Mutations in an antibody Fv directed at a DUF3859 domain-containing protein

A tryptophan in a loop of the target, a bacterial DUF3859 domain-containing protein, was the landmark of the site, lying against both CDR-H1 and CDR-H2 of the starting antibody. The site also held a second loop tryptophan, acidic side chains and a patch of aliphatic residues. All structures, and the direction of every change in binding, were computed, and none was checked by experiment.

Target sequence: MAKLKPIITLQSYGIYSTWDNESKALPQIEQFTTEVIATLDVEFGLIINIKKAKGEKLHYSIYHPNIPDDEGDIMPPFSGVVYVKDSDWHFYLGDTLWPPINNKLGNWRMTIEYNGKLIADKTFNVALPTERSAVEFWQDRGYKPLK

Starting Fv: VH: EVQLQQSGPELVQPGASVKISCKTSGYTYRKPIVHWVKQSHGKSLEWIGGIYPPRGATSYKQSFKDKATLTVDKSSSTAYMELNSLTSEDSAVYYCATGGFRYWGQGTLVTVSA VL: DILLTQSPAILSVSPGERVSFSCRASQSVGFFLHWFQQRINGSPRLLIEYALLRRSGIPSRFSGSGSGTDFTLTINSVESEDIADYYCQQIMYPPLTFGSGTKLEIK

Predicted complex (target, then binder):
Amino acid sequence: MAKLKPIITLQSYGIYSTWDNESKALPQIEQFTTEVIATLDVEFGLIINIKKAKGEKLHYSIYHPNIPDDEGDIMPPFSGVVYVKDSDWHFYLGDTLWPPINNKLGNWRMTIEYNGKLIADKTFNVALPTERSAVEFWQDRGYKPLK
Amino acid sequence: EVQLQQSGPELVQPGASVKISCKTSGYTYRKPIVHWVKQSHGKSLEWIGGIYPPRGATSYKQSFKDKATLTVDKSSSTAYMELNSLTSEDSAVYYCATGGFRYWGQGTLVTVSA
Amino acid sequence: DILLTQSPAILSVSPGERVSFSCRASQSVGFFLHWFQQRINGSPRLLIEYALLRRSGIPSRFSGSGSGTDFTLTINSVESEDIADYYCQQIMYPPLTFGSGTKLEIK
Repeated sequence: MAKLKPIITLQSYGIYSTWDNESKALPQIEQFTTEVIATLDVEFGLIINIKKAKGEKLHYSIYHPNIPDDEGDIMPPFSGVVYVKDSDWHFYLGDTLWPPINNKLGNWRMTIEYNGKLIADKTFNVALPTERSAVEFWQDRGYKPLK
Repeated sequence: EVQLQQSGPELVQPGASVKISCKTSGYTYRKPIVHWVKQSHGKSLEWIGGIYPPRGATSYKQSFKDKATLTVDKSSSTAYMELNSLTSEDSAVYYCATGGFRYWGQGTLVTVSA
Repeated sequence: DILLTQSPAILSVSPGERVSFSCRASQSVGFFLHWFQQRINGSPRLLIEYALLRRSGIPSRFSGSGSGTDFTLTINSVESEDIADYYCQQIMYPPLTFGSGTKLEIK
């Protein structure tokens, strides 16, 4: 073998900052979790690092919970291709929630493939808060509960 | 901080169309959802619809589906709402809002002459 | 569409008094309810998100409570700058809807 295989690491996953006036490269990780409280404009996903793969092609997919388009037809998984830009490269795969909230609930599976092999595979559960889970959500984000 | 700047007031004739702009200033990692809200004089707020630029997904209140068209120019960070076939009932202040309704534009007054 | 009924339509109170605003939804919206302040000639200002969460920068005298169908905004000690209209909004189901509003007057 003349070529070493790429080195791939899952750097982070969970809830990321939506607003980052200090950085244009990657969102900042706020919480490592696969449990997402359904809020408008929440940013969730994963970041991988990939080394020794400049120019290589990655396939990504986001398997959403059967979200319909404006005509009511269930959209296909969100997917695409990206090319590794550097010999030590970071890639963010994520999404957000838009109205209506009720059709965004459930499992969001995010995958990245390289040469037909899964190199990232995370499933997030987007759910309505209960009073208990709302308190946990706010405490995890540093807010003080009201009661 | 995020700021939303809307286009200026419009005085228009019945039957015309108007296109209101809403420009987001400040850096955001992801183009946020932009909502549009109508407020007639002395009345409550009425949600028109919203647009999620990365997916092109839209959602409209049914009564506005044939009245309003929401679009985004990603290169300029500007959202637009076009209102067609204007009548006096469309005279109102129109707001854009983003960041889960945390940030609001200053409002655009549309007056349809009688 | 989900109807949000705000009561009373007008609240008239003295500075320093405790005041409560009521919002009732026609069906459960869980915690997906926001509260807004709108001063004369101003844009709406988000005070409380998700029924309970005071937005950063909002004075601690403002608080929210409730879930499901019955929601309350409370100002513990009203100040003259609180003269405004107050609206609730649900974001659970399309179309997103606002309440009819409550006007706060300070005497």

Numbering is sequential along each chain and follows no antibody scheme. Antibody residues are marked VH or VL, and unmarked residues belong to the target. Each variant was made from the best design so far, the parent, and compared with it.

The first variant combined VH arginine 30 to methionine with VH isoleucine 33 to aspartate, both in CDR-H1, and was expected to be a weaker binder. In the parent, VH Arg30 formed a salt bridge with Glu43 and a hydrogen bond to the Gly94 backbone, while VH Ile33 rested against Trp98. The variant could not be placed reliably, but removing a positive charge and adding a negative one plausibly suited this acidic surface poorly.

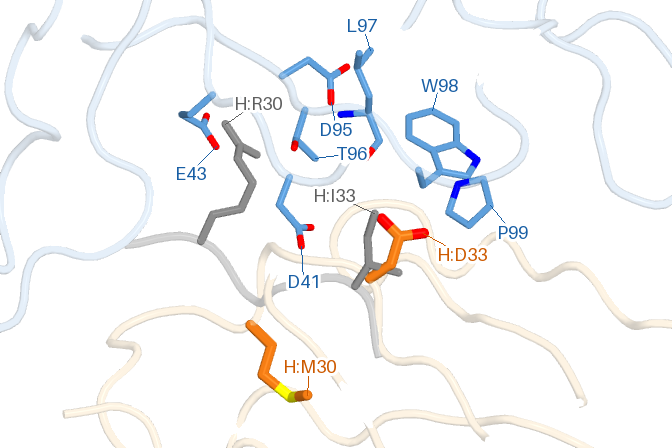
VH arginine 30 to methionine and VH isoleucine 33 to aspartate, laid onto the parent's pose near Glu43 and Trp98, with old side chains gray, new ones orange and target residues blue. Throughout, dashed lines are the polar contacts of just the one model drawn; the text counts only contacts that most of the models share.

VH threonine 28 to asparagine with VH isoleucine 33 to tyrosine, also in CDR-H1, was predicted to be strongly beneficial. VH Thr28 had only grazed Trp19, whereas the asparagine lay against it and hydrogen bonded to the Thr18 backbone. VH Tyr33 kept the Trp98 contact and reached Pro99, a natural partner for an aromatic ring. Nearby, VH Thr24 met Trp19, and VH Tyr27 gained a main-chain hydrogen bond with Asp20. Either mutation could have been responsible, and both were carried forward in the new parent.

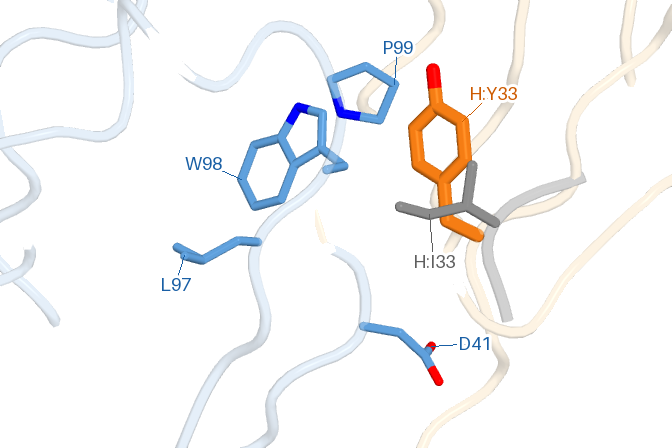
VH isoleucine 33 to tyrosine, beside Trp98 and Pro99.

Pairing VH arginine 30 to glutamate with VH tyrosine 52 to leucine, in CDR-H2, was expected to hurt. The glutamate gave up Glu43 and Gly94 for a hydrogen bond to Asn21. The leucine retained Trp98 but lost the tyrosine's hydrogen bond to Asp95 and its contact with Thr96. The antibody shifted on the target, perhaps because like charges had replaced a salt bridge.

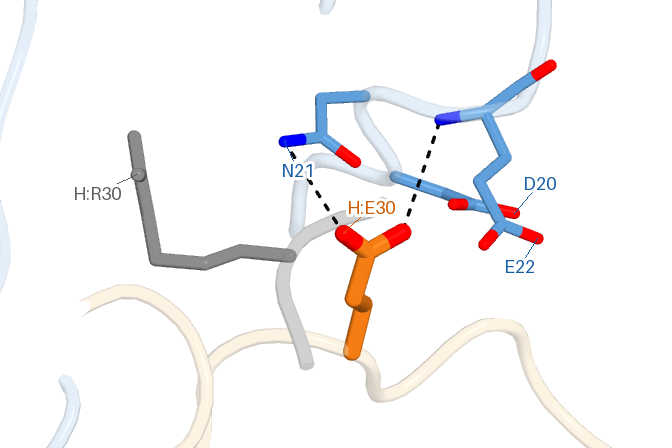
VH arginine 30 to glutamate near Asp20, Asn21 and Glu22, with the parent laid onto the new pose.

A variant bearing VH arginine 55 to isoleucine in CDR-H2 and VH tyrosine 103 to lysine in CDR-H3 was expected to be a much weaker binder. VH Arg55 had lain against Phe78 and Trp98 while bonding to the Gly94 backbone and pairing with Asp95. Isoleucine offered only nonpolar contact with Met75 and Phe78. VH Lys103 still touched Trp19, as the tyrosine had, so the arginine's lost polar bonds seemed the likelier cause.

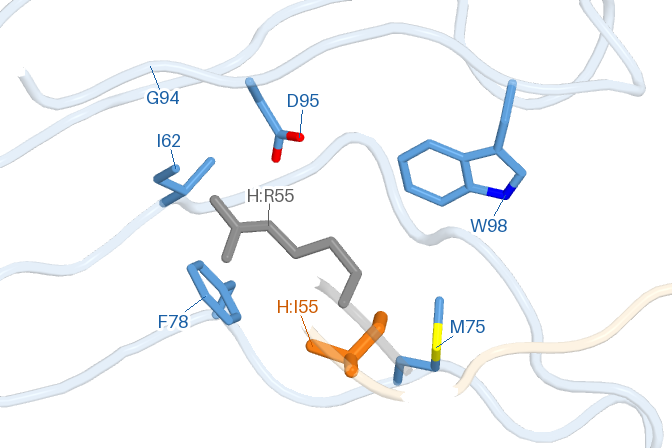
VH arginine 55 to isoleucine, among Met75, Phe78, Asp95 and Trp98.

VH tyrosine 27 to serine in CDR-H1, together with VL leucine 52 to histidine in CDR-L2, was predicted to be deleterious. The tyrosine had bonded to Asp20 and stretched along Asn21, Glu22 and Ser23. Serine made no lasting contact, and neighbouring VH Asn28 lost Thr18 and Trp19. The histidine exchanged a marginal contact with Val135 for one with Leu146, which apparently did not compensate.

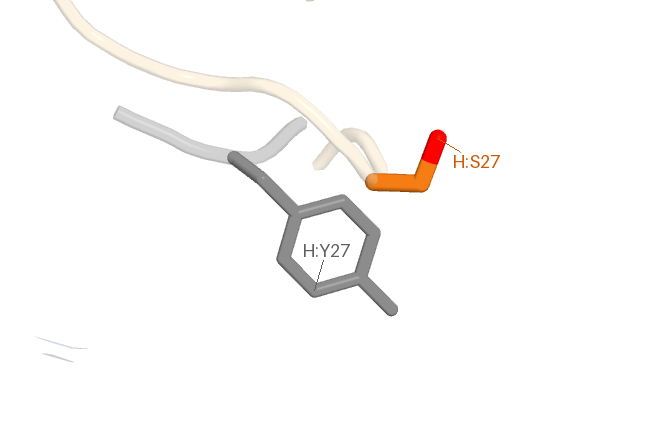
VH tyrosine 27 to serine, with the parent laid onto the new pose and no target residue near enough to draw.

The combination of VH tyrosine 52 to tryptophan and VL phenylalanine 32 to histidine, in CDR-L1, was expected to weaken binding. In a shifted pose, the tryptophan kept Trp98 but lost Asp95 and Thr96. VL Phe32 had covered Ala38, Ile101, Leu128 and Pro129; histidine kept Ile101 and bonded to the Ala38 backbone. A polar ring may have been a poor match for this hydrophobic patch.

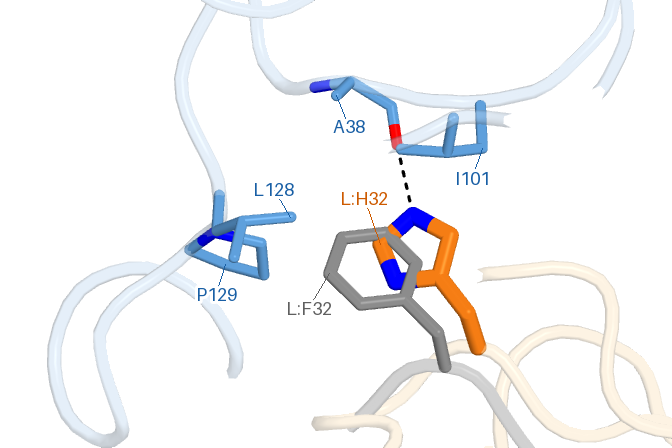
VL phenylalanine 32 to histidine, with Ala38, Ile101, Leu128 and Pro129.

VH proline 32 to leucine in CDR-H1 with VL phenylalanine 32 to leucine was predicted to be about neutral, and the parent was retained. VL Leu32 preserved the hydrophobic contacts except Ala38. VH Leu32 met Asp41 where the proline had met Trp19, while VH Lys31 gained Trp19 and a salt bridge to Glu43. These gains may have offset the loss of the VH Thr24 contact with Trp19 and the VH Tyr27 bond to Asp20.

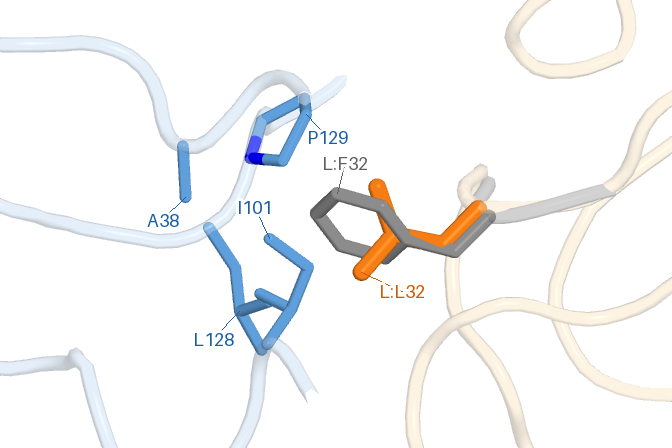
VL phenylalanine 32 to leucine, with Ala38, Ile101, Leu128 and Pro129.

When VH tyrosine 27 to serine was joined by VH glycine 99 to arginine in CDR-H3, a weaker binder was expected. The serine again abandoned the stretch from Asp20 to Ser23, only brushing Trp19. VH Arg99, like the glycine, scarcely reached Asp41 and formed no salt bridge. Both serine variants thus suggested that a large ring helped seat CDR-H1, although neither isolated the mutation.

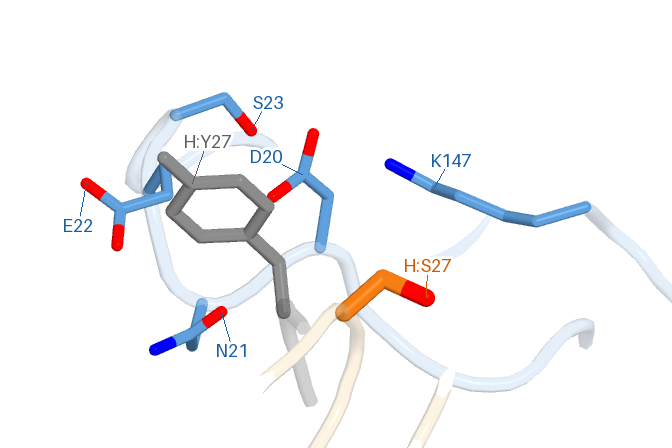
VH tyrosine 27 to serine, beside Asp20, Asn21, Glu22 and Ser23.

Within CDR-H2, VH tyrosine 52 to leucine plus VH threonine 58 to isoleucine was expected to hurt. The leucine again kept only Trp98, and VH position 58 remained at the fringe of Asp70. The missing Asp95 hydrogen bond may have contributed, but VH Val2 and VH Thr24 also left Trp19, so the cause was uncertain.

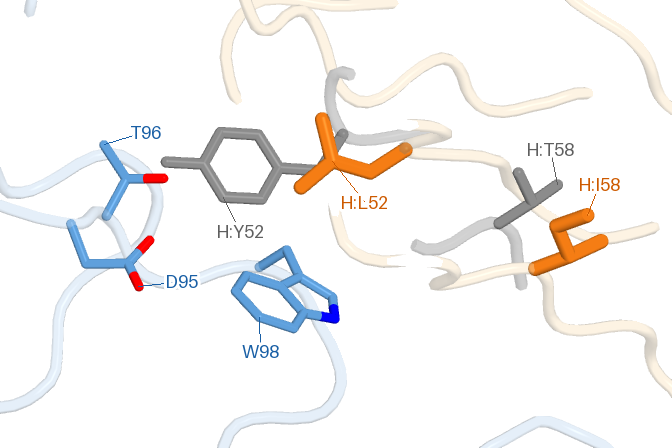
VH tyrosine 52 to leucine and VH threonine 58 to isoleucine, with Asp95, Thr96 and Trp98.

For VH glycine 26 to asparagine in CDR-H1 with VL tyrosine 50 to aspartate in CDR-L2, the predicted effect was deleterious. The asparagine lost only a faint contact with Asp20. VL Tyr50 had leaned on Thr39 and Trp138 and bonded to the Leu40 backbone, whereas aspartate managed only a hydrogen bond to Thr39. It was probably too short and polar to replace the ring.

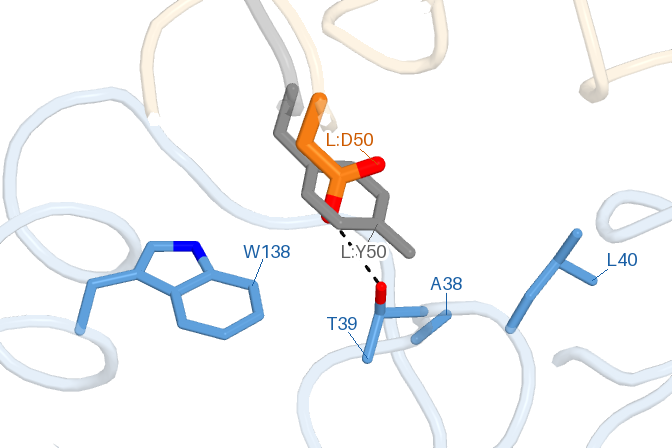
VL tyrosine 50 to aspartate, near Thr39, Leu40 and Trp138.

VH tyrosine 33 to tryptophan with VL leucine 52 to aspartate was expected to hurt greatly. The tryptophan held Trp98 but lost Pro99, and the pose shifted. The aspartate touched Ser133 and bonded to the backbones of Ala134 and Val135, where leucine had hardly reached. Those new bonds did not explain the decline; an oversized ring or the cost of desolvating a carboxylate might have.

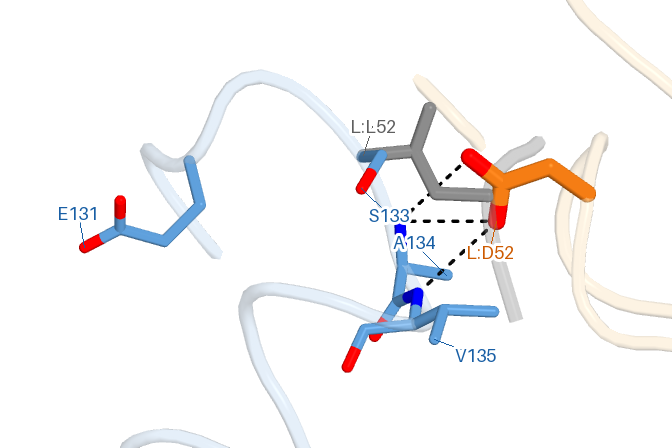
VL leucine 52 to aspartate, beside Glu131, Ser133, Ala134 and Val135.

Mutating VH tyrosine 52 to asparagine and VH arginine 55 to serine gave what was expected to be a far weaker binder. Neither short side chain engaged the target steadily, so these positions lost Phe78, Gly94, Asp95, Thr96 and Trp98. As with the earlier isoleucine, a large predicted loss accompanied removal of VH Arg55, suggesting that its reach and charge mattered.

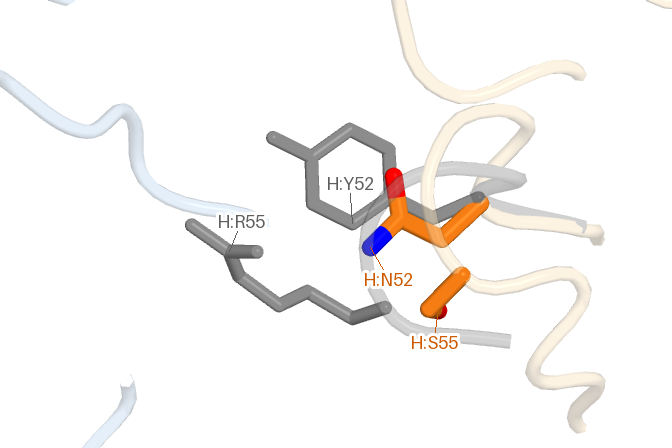
VH tyrosine 52 to asparagine and VH arginine 55 to serine, with the parent laid onto the new pose and no target residue near enough to draw.

VH arginine 30 to asparagine, made alongside VL tyrosine 93 to alanine in CDR-L3, was predicted to be deleterious. The asparagine lost Glu43 and Gly94 and merely skimmed Asp20, Asn21 and Glu22. Alanine reduced the tyrosine's contact with Asn102 to a glancing one. The lost salt bridge offered an explanation consistent with the methionine and glutamate variants, although each had a second mutation.

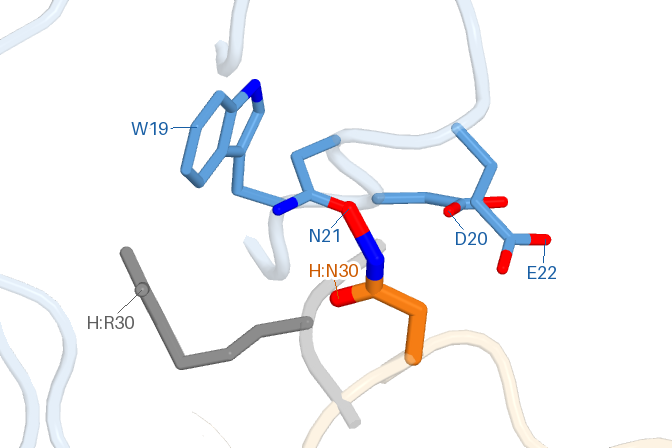
VH arginine 30 to asparagine near Trp19, Asp20, Asn21 and Glu22, with the parent laid onto the new pose.

A variant bearing VH alanine 57 to isoleucine in CDR-H2 and VL phenylalanine 32 to valine was expected to be a stronger binder, and became the parent. The isoleucine kept the alanine's contact with Trp98 and extended to Met75. Valine retained only Ile101 of the phenylalanine's partners, but VL Ile91 now also met Ile101. Better hydrophobic fit at either site could have accounted for the gain.

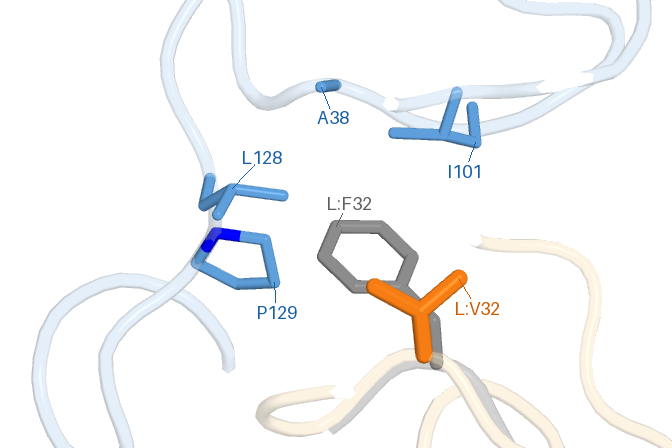
VL phenylalanine 32 to valine, with Ala38, Ile101, Leu128 and Pro129.

On this parent, VH tyrosine 52 to leucine with VL phenylalanine 31 to serine in CDR-L1 was predicted to be roughly neutral and was not kept. Leucine again held Trp98 without Asp95 or Thr96. Serine just grazed Pro129, where phenylalanine had spanned Pro129, Thr130 and Glu131. VH Tyr103 gained a hydrogen bond to the Leu146 backbone, while VH Arg55 lost its bond to Gly94. The contacts did not readily explain this tolerance, which argued against VH Tyr52 being indispensable.

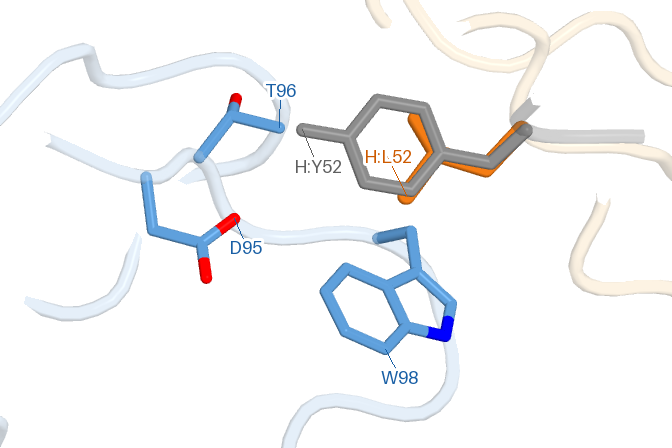
VH tyrosine 52 to leucine, with Asp95, Thr96 and Trp98.

The best design carried VH Asn28, VH Tyr33, VH Ile57 and VL Val32. Its interface was modelled with confidence, and it was expected to be a much stronger binder than the starting Fv.

Final Fv: VH: EVQLQQSGPELVQPGASVKISCKTSGYNYRKPYVHWVKQSHGKSLEWIGGIYPPRGITSYKQSFKDKATLTVDKSSSTAYMELNSLTSEDSAVYYCATGGFRYWGQGTLVTVSA VL: DILLTQSPAILSVSPGERVSFSCRASQSVGFVLHWFQQRINGSPRLLIEYALLRRSGIPSRFSGSGSGTDFTLTINSVESEDIADYYCQQIMYPPLTFGSGTKLEIK

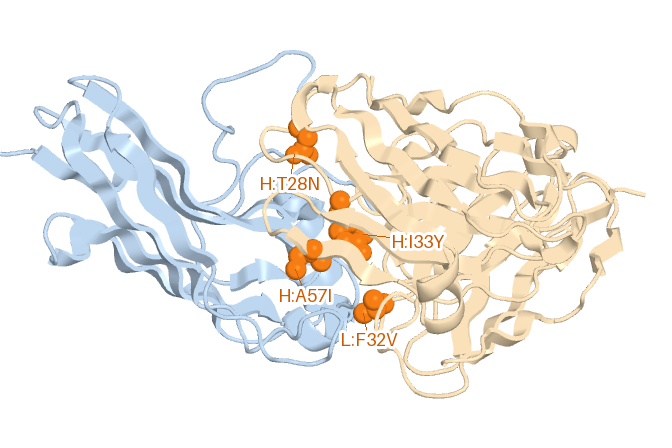
The final complex, with the target pale blue, the antibody pale orange and side chains that differ from the start as orange spheres.

Because mutations came in pairs, preferences at single positions remained inferences. The predictions favored hydrophobic cover of Trp98, with tyrosine at VH 33 reaching Pro99, isoleucine at VH 57 reaching Met75, and tyrosine at VH 52, where leucine was tolerated in only one setting. They favored arginines at VH 30 and VH 55 opposite Glu43 and Asp95, and VH Tyr27 and VH Asn28 along the Trp19 loop. In VL, they favored tyrosine at position 50 against Thr39 and Leu40, and a nonpolar residue at position 32 against Ile101, where valine sufficed. They argued against removing either arginine, replacing the interface tyrosines with small side chains, or placing aspartate or tryptophan at VH 33.